Student: The target is RelE, the toxin of a bacterial addiction module. Its site combines a helix face, a neighbouring loop and part of a sheet, and the binder is a nanobody.

Target: MYDILGLVKAIRIHRKVTKELEDLELSLKQKLAELLALLAEGENLGMPVSRPMPVVEHGVHELRIKDHTGQFRVFYFTKNADAILVFHLFKKKTQETPAQEIELGKKRLKEMRS

Starting nanobody: QLQLQESGPGLVKPSETLSLTCTVSGGSVGDRHYYWGWIRQPPGKGLEWIGHILGSTIDYYEPSLENRVTISVDTSKNQFSLKLSSVTAADTAVYYCARKRGGNDFDHRGQGTLVTVSS

How do they meet?

Tutor: All structures and outcomes here come from prediction, with no assay behind them. Numbering is sequential along each chain, not by antibody convention. The nanobody's CDR2 lies across target K31, E34, L35, P48 and V49. CDR1 reaches target E41, E43 and V49, and CDR3 meets the target loop at E43 and N44.

Student: With the starting design as the current lead, what do the binder mutations Y35F, G55I and G102L do?

Tutor: Binder Y35 rests on target V49, G55 grazes target E34, and G102 grazes target N44 and L45. The mutant is predicted to bind far worse. It has no reliable pose, so the contacts cannot single out a cause.

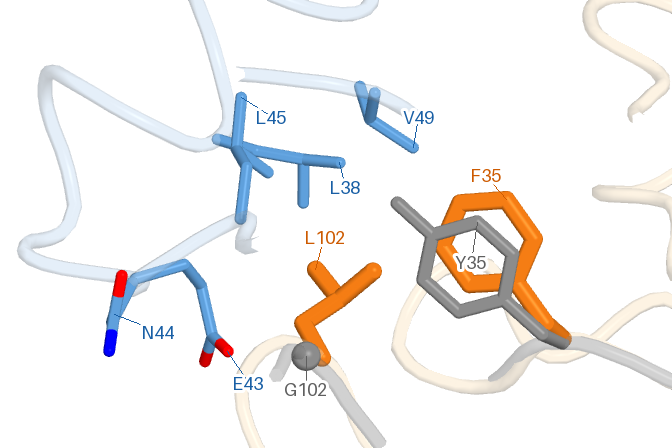
G102L and Y35F laid onto the earlier pose near target L38, E43, N44, L45 and V49, with old side chains gray, new ones orange and target residues blue. These views use one predicted model apiece and draw its polar contacts as dashes; the text follows the consensus of the predictions, so the two can differ.

Student: What about R32L, I58L, Y60F and Y61S?

Tutor: Binder I58 sits against target K31, E34 and L35. Binder Y60 covers target P48 and V49 and hydrogen-bonds to the target R64 backbone, while R32 and Y61 touch the target only lightly. This mutant comes out far behind in the prediction, with no dependable placement. Losing the Y60 hydroxyl may matter, but that change is not isolated.

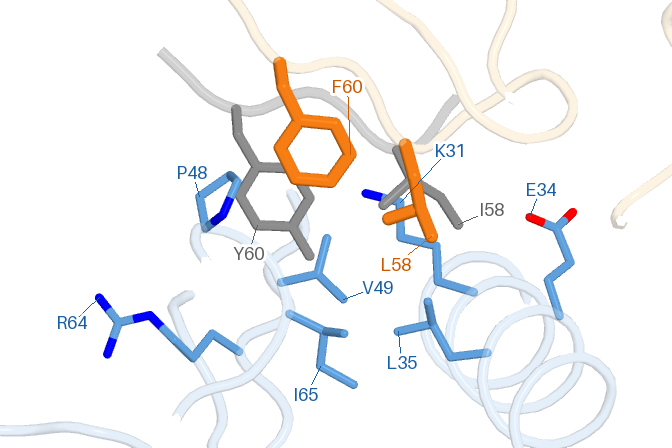
Y60F and I58L near target K31, E34, L35, P48, V49 and R64.

Student: And I58H, Y60R and G102Q?

Tutor: These replace the same two CDR2 packing residues and the glycine beside the target loop. The result is a far poorer predicted binder, without a settled pose. Polar replacements plausibly suit the hydrophobic surface of target L35, P48 and V49 badly.

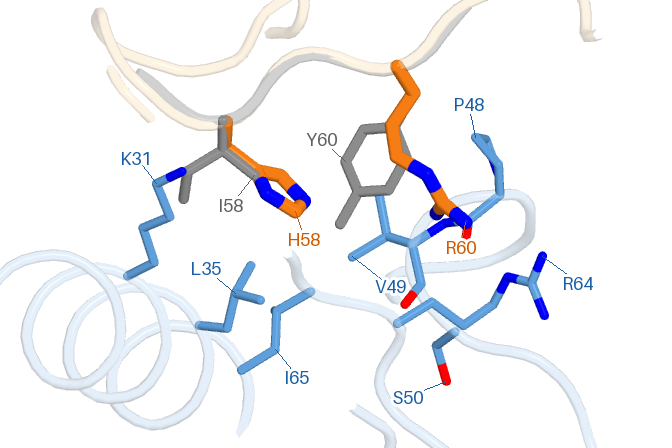
Y60R and I58H laid onto the earlier pose near target K31, L35, P48, V49 and R64.

Student: How do Y35F, R101S and G102R fare?

Tutor: Binder R101 forms a salt bridge with target E43, Y35 meets target V49, and G102 skims the target loop. Predicted binding is far worse, and the placement is uncertain. Removing the bridge could contribute, as could either accompanying mutation.

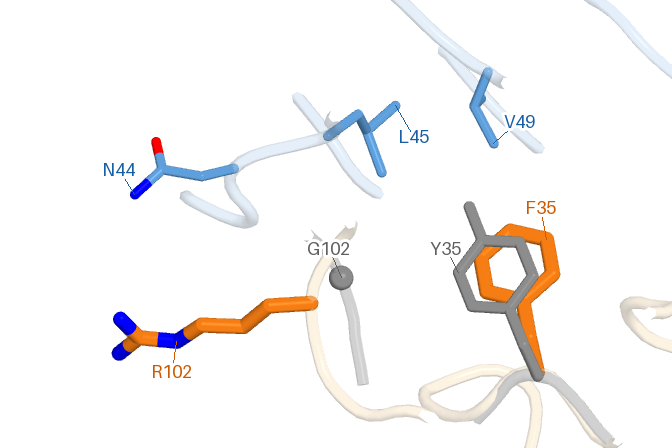
Y35F and G102R near target N44, L45 and V49.

Student: What does G102K do alone?

Tutor: This CDR3 glycine only brushes target N44 and L45. The mutant falls far behind in the prediction and has no trustworthy pose. A long, charged side chain may fit poorly near target L45, or CDR3 may miss glycine's flexibility.

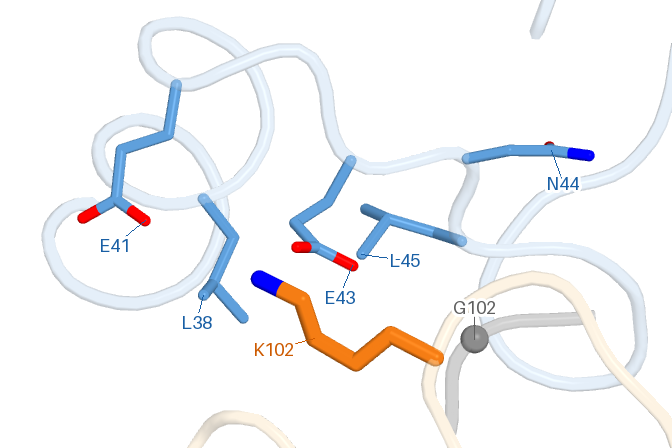
G102K laid onto the earlier pose near target L38, E41, E43, N44 and L45.

Student: What happens with Y35P, H52Y and G102E?

Tutor: Binder Y35 and H52 lie against target V49 and P48, respectively, with G102 beside the target loop. This is a much poorer predicted binder, with no reliable pose to explain why. Proline might distort the backbone, tyrosine might crowd target P48, or glutamate might repel target E43.

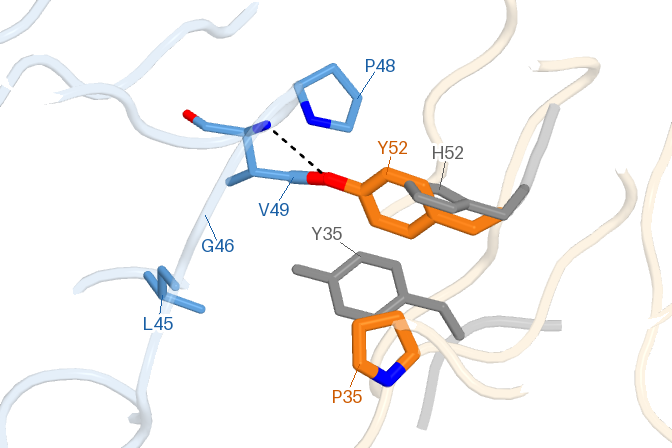
H52Y and Y35P near target L45, G46, P48 and V49.

Student: And L54K?

Tutor: Binder L54, in CDR2, lightly touches target L35 and L38. The mutant is predicted to bind far worse. No clear pose emerges, but a charge beside those leucines is probably costly, since they cannot replace the water it gives up.

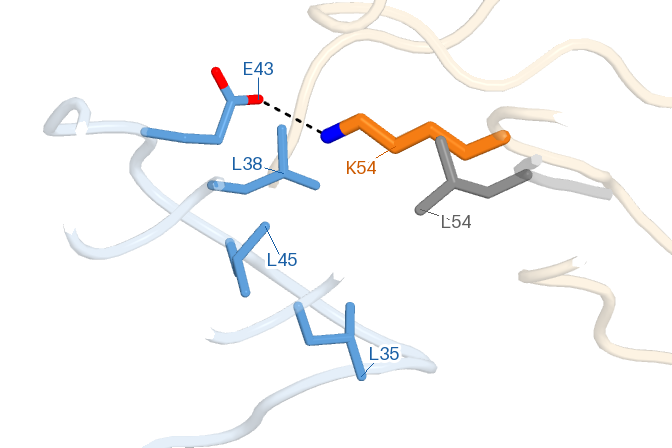
L54K near target L35, L38, E43 and L45.

Student: How about I58Y?

Tutor: Binder I58 fits against the target helix at K31, E34 and L35. The mutant comes out far behind in the prediction, without a convincing placement. A tyrosine ring may be too bulky for a spot that suits compact, branched isoleucine.

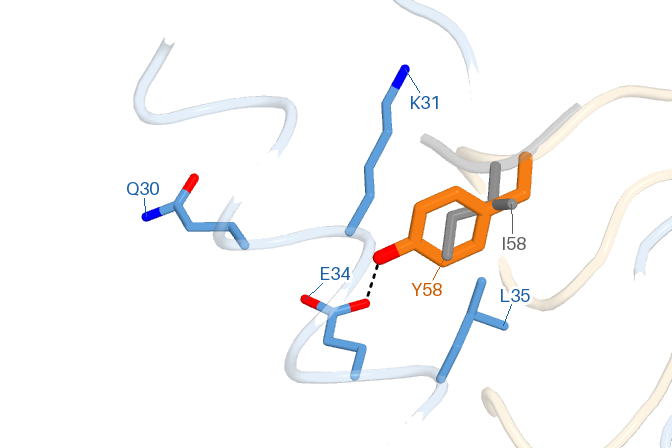
I58Y near target Q30, K31, E34 and L35.

Student: What does T57Q change?

Tutor: Binder T57, in CDR2, just reaches target K31. Predicted binding is about the same, so the starting design remains the current lead. Glutamine brushes target S27, Q30 and K31, apparently too loosely to matter.

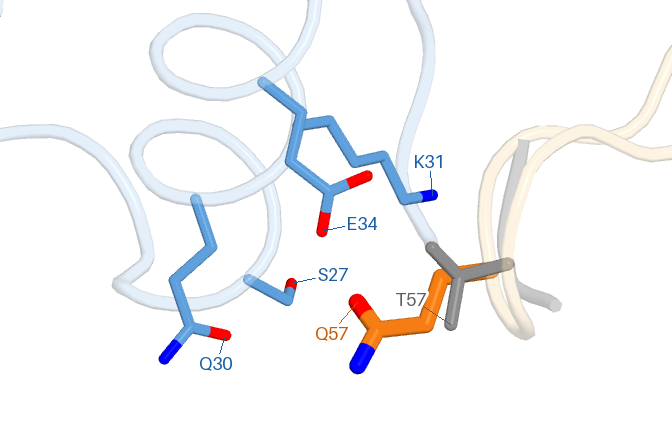
T57Q near target S27, Q30, K31 and E34.

Student: And Y35F by itself?

Tutor: The CDR1 tyrosine rests on target V49. This mutant is predicted to bind better and becomes the current lead. Phenylalanine keeps that contact, while binder R101 gains packing against target E43 and binder H52 loses its contact with target P48. The hydrophobic patch probably prefers a ring without a hydroxyl. The earlier losses involving Y35F therefore seem to depend on its companions.

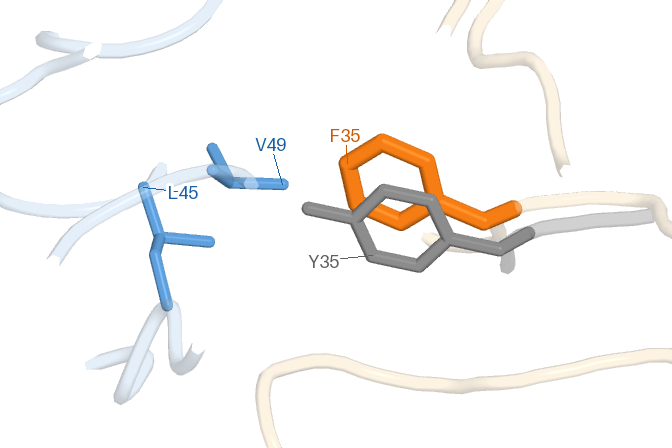
Y35F near target L45 and V49.

Student: What does G102L do on that background?

Tutor: Binder G102 skims the target loop from E43 to G46. The mutant is a poorer predicted binder. Leucine nestles against target L38, E43 and L45, but binder R101 loses its packing with target E43. The added contacts may not repay the strain of fitting a side chain into this CDR3.

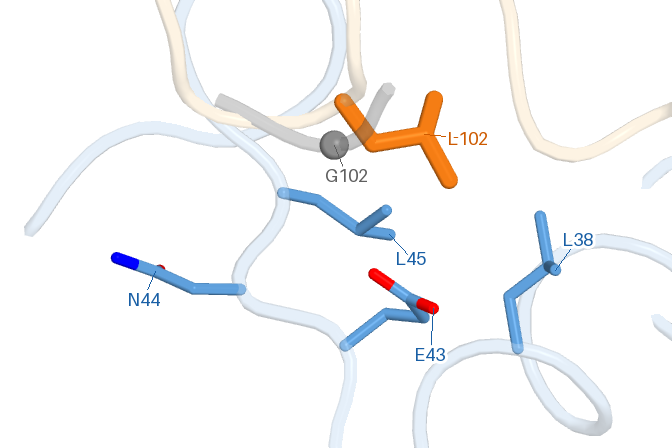
G102L near target L38, E43, N44 and L45.

Student: And H33R, D59E and G102L together?

Tutor: Binder H33 hydrogen-bonds to target E41, D59 grazes target K66, and G102 skims the loop. Predicted binding is far worse. Leucine packs as before and glutamate still only grazes target K66, but arginine loses the hydrogen bond. Binder R32 switches its salt bridge from target E34 to E41, and framework W49 loses contact with target P48. A disturbed CDR1 may add to the cost of G102L.

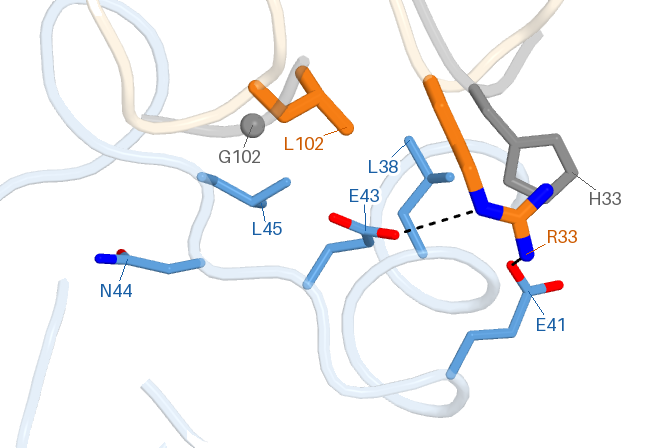
G102L and H33R near target L38, E41, E43, N44 and L45.

Student: How does K100V fare?

Tutor: Binder K100, in CDR3, makes only a glancing contact with target M47. The mutant comes out ahead in the prediction, so K100V joins Y35F in the current lead. Valine has no lasting target contact itself, but the backbone hydrogen bond from binder G103 to target N44 gives way to one from binder G102 to target G46. Binder H52 regains target P48, and binder D59 gains a backbone hydrogen bond with target K66. The benefit looks indirect, perhaps through reshaping CDR3.

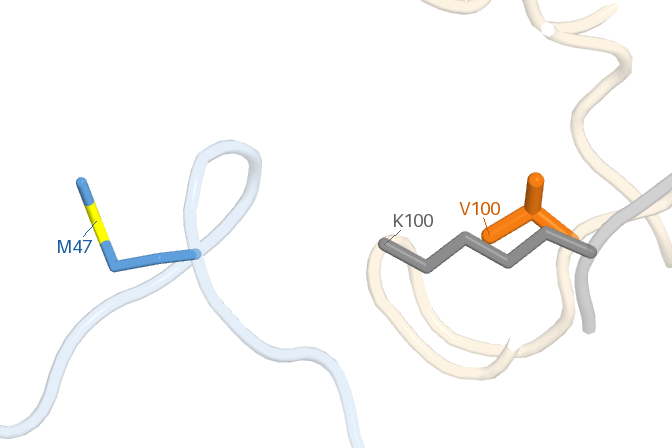
K100V near target M47.

Student: What about H33Y, G102L, G103T and N104G?

Tutor: Binder H33 hydrogen-bonds to target E41 and G102 to target G46, while G103 and N104 brush the target loop around M47. This is a better predicted binder, and all four mutations enter the current lead. Both hydrogen bonds survive. Binder Y33 and L102 press against target L38 and E43, with the leucine also reaching target L45. Binder T103 meets target N44, and G104 grazes target M47. Salt bridges from binder R101 and D59 are lost. The neighbouring changes, or the earlier K100V, may let CDR3 accommodate leucine, but no single mutation can take the credit.

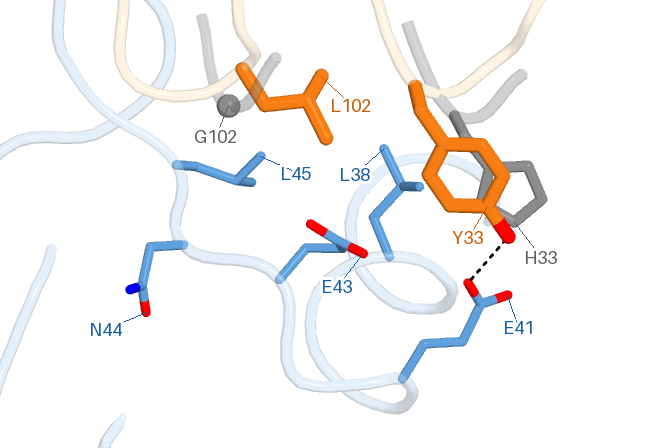
G102L and H33Y near target L38, E41, E43, N44 and L45.

Student: And S56F?

Tutor: Binder S56, in CDR2, has no consistent contact with the target. The mutant is predicted to bind worse. Phenylalanine finds no partner either, so the contacts leave this unexplained.

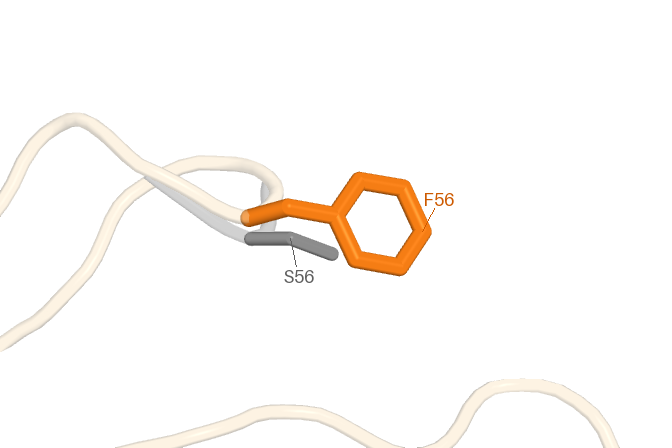
S56F, with no target residue close enough to be drawn.

Student: What does D59L do?

Tutor: Binder D59, also in CDR2, now only brushes target K66. The mutant falls far behind in the prediction and lacks a dependable pose. Aspartate may offer a useful attraction to that lysine even without close contact, or help hold CDR2 in shape.

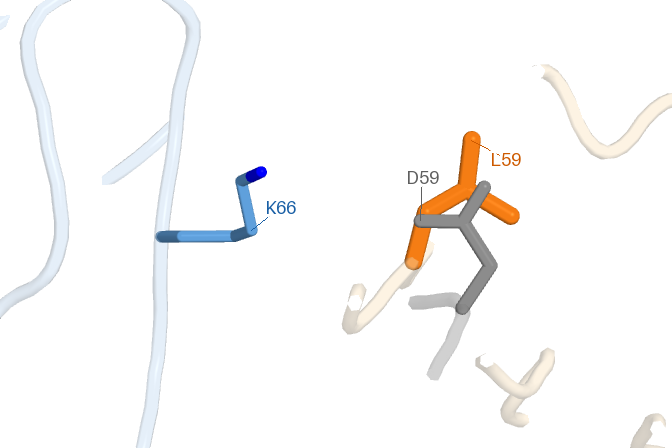
D59L near target K66.

Student: What if F35Y restores the original tyrosine?

Tutor: Binder F35 sits on target V49. The mutant is a far poorer predicted binder. Tyrosine keeps that contact, and binder Y33 adds packing against target E41, so lost contacts do not explain the drop. It fits the idea that a hydroxyl is costly to bury here.

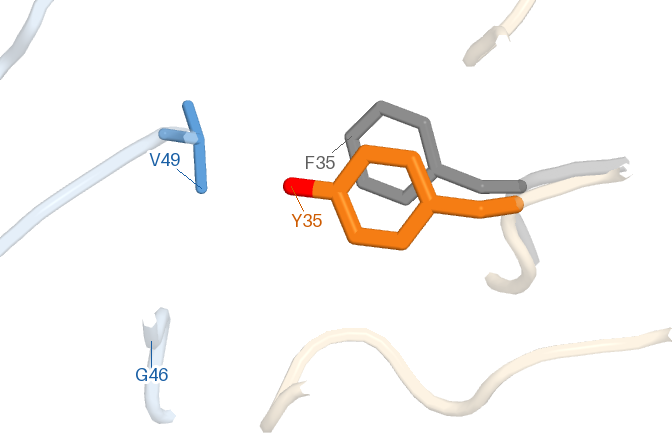
F35Y near target G46 and V49.

Student: How about L54G, G55I and T57D?

Tutor: In CDR2, L54 grazes target L35 and L38, G55 has no regular partner, and T57 grazes target K31. The mutant is predicted to bind better and becomes the current lead. Glycine 54 makes no steady contact, I55 takes over packing against target E34 from binder I58, and D57 stays loosely beside target K31. Binder D59 regains its salt bridge with target K66, and Y60 adds packing against target R64. Glycine's flexibility, isoleucine's packing and aspartate's charge could each help, but their effects are not separated.

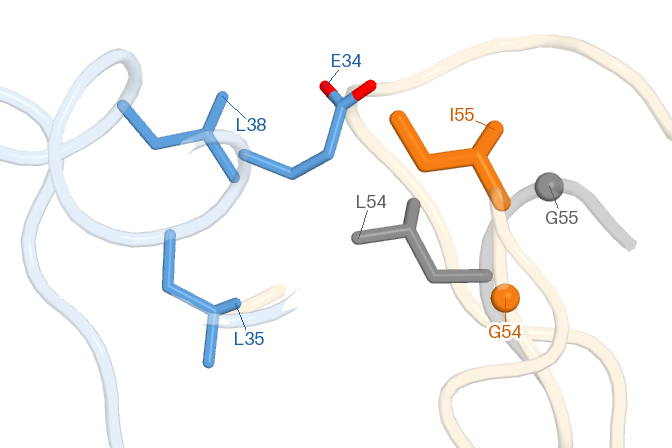
L54G and G55I near target E34, L35 and L38.

Student: What if Y33H restores the original histidine?

Tutor: Binder Y33 lies against target L38 and E43 and hydrogen-bonds to target E41. The mutant comes out about level in the prediction, so the current lead keeps tyrosine. Histidine retains the contacts with target E41 and E43, while binder R32 gains a salt bridge with target E34. Either ring seems adequate, probably because both supply the hydrogen bond.

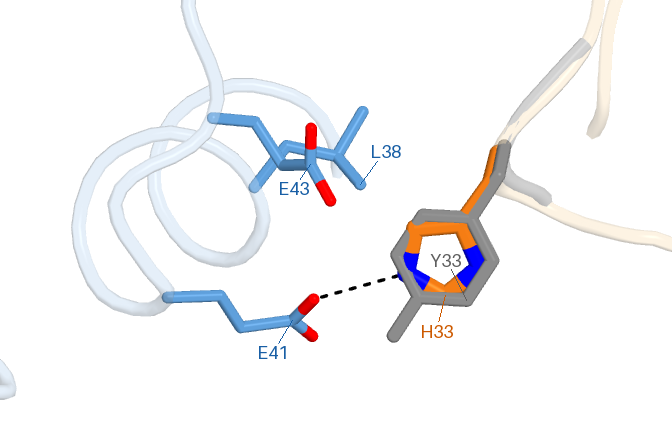
Y33H near target L38, E41 and E43.

Student: Which design is best overall?

Tutor: The current lead, carrying H33Y, Y35F, L54G, G55I, T57D, K100V, G102L, G103T and N104G. It is predicted to bind far better than the start, with a confidently modelled interface.

Final nanobody: QLQLQESGPGLVKPSETLSLTCTVSGGSVGDRYYFWGWIRQPPGKGLEWIGHIGISDIDYYEPSLENRVTISVDTSKNQFSLKLSSVTAADTAVYYCARVRLTGDFDHRGQGTLVTVSS

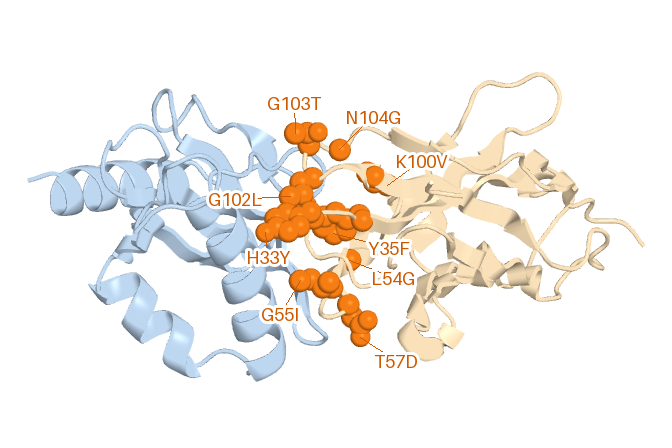
The whole final complex, with the target pale blue, the binder pale orange and side chains that differ from the start as orange spheres.

Student: So what does this target want from a binder?

Tutor: The predictions favor aromatic cover for target P48 and V49, supplied by binder F35, W49, H52 and Y60, with Y60 also hydrogen-bonding to the target R64 backbone. The clearest preference is phenylalanine over tyrosine at binder position 35. Along the target helix, the best design uses branched hydrophobic residues at binder positions 55 and 58, and a hydrogen bond from binder S56 to target E34. Target E41 pairs with binder R32 and a hydrogen-bonding ring at 33, while target K66 pairs with acidic binder D59 and E66.

In CDR3, the predictions favor valine over lysine at 100, along with a backbone hydrogen bond to target G46. Leucine at 102 covers target L38, E43 and L45, but comes out ahead only alongside other changes. The predictions argue against lysine at binder position 54 or 102, large rings at 56 or 58, and replacing the acid at 59 with leucine.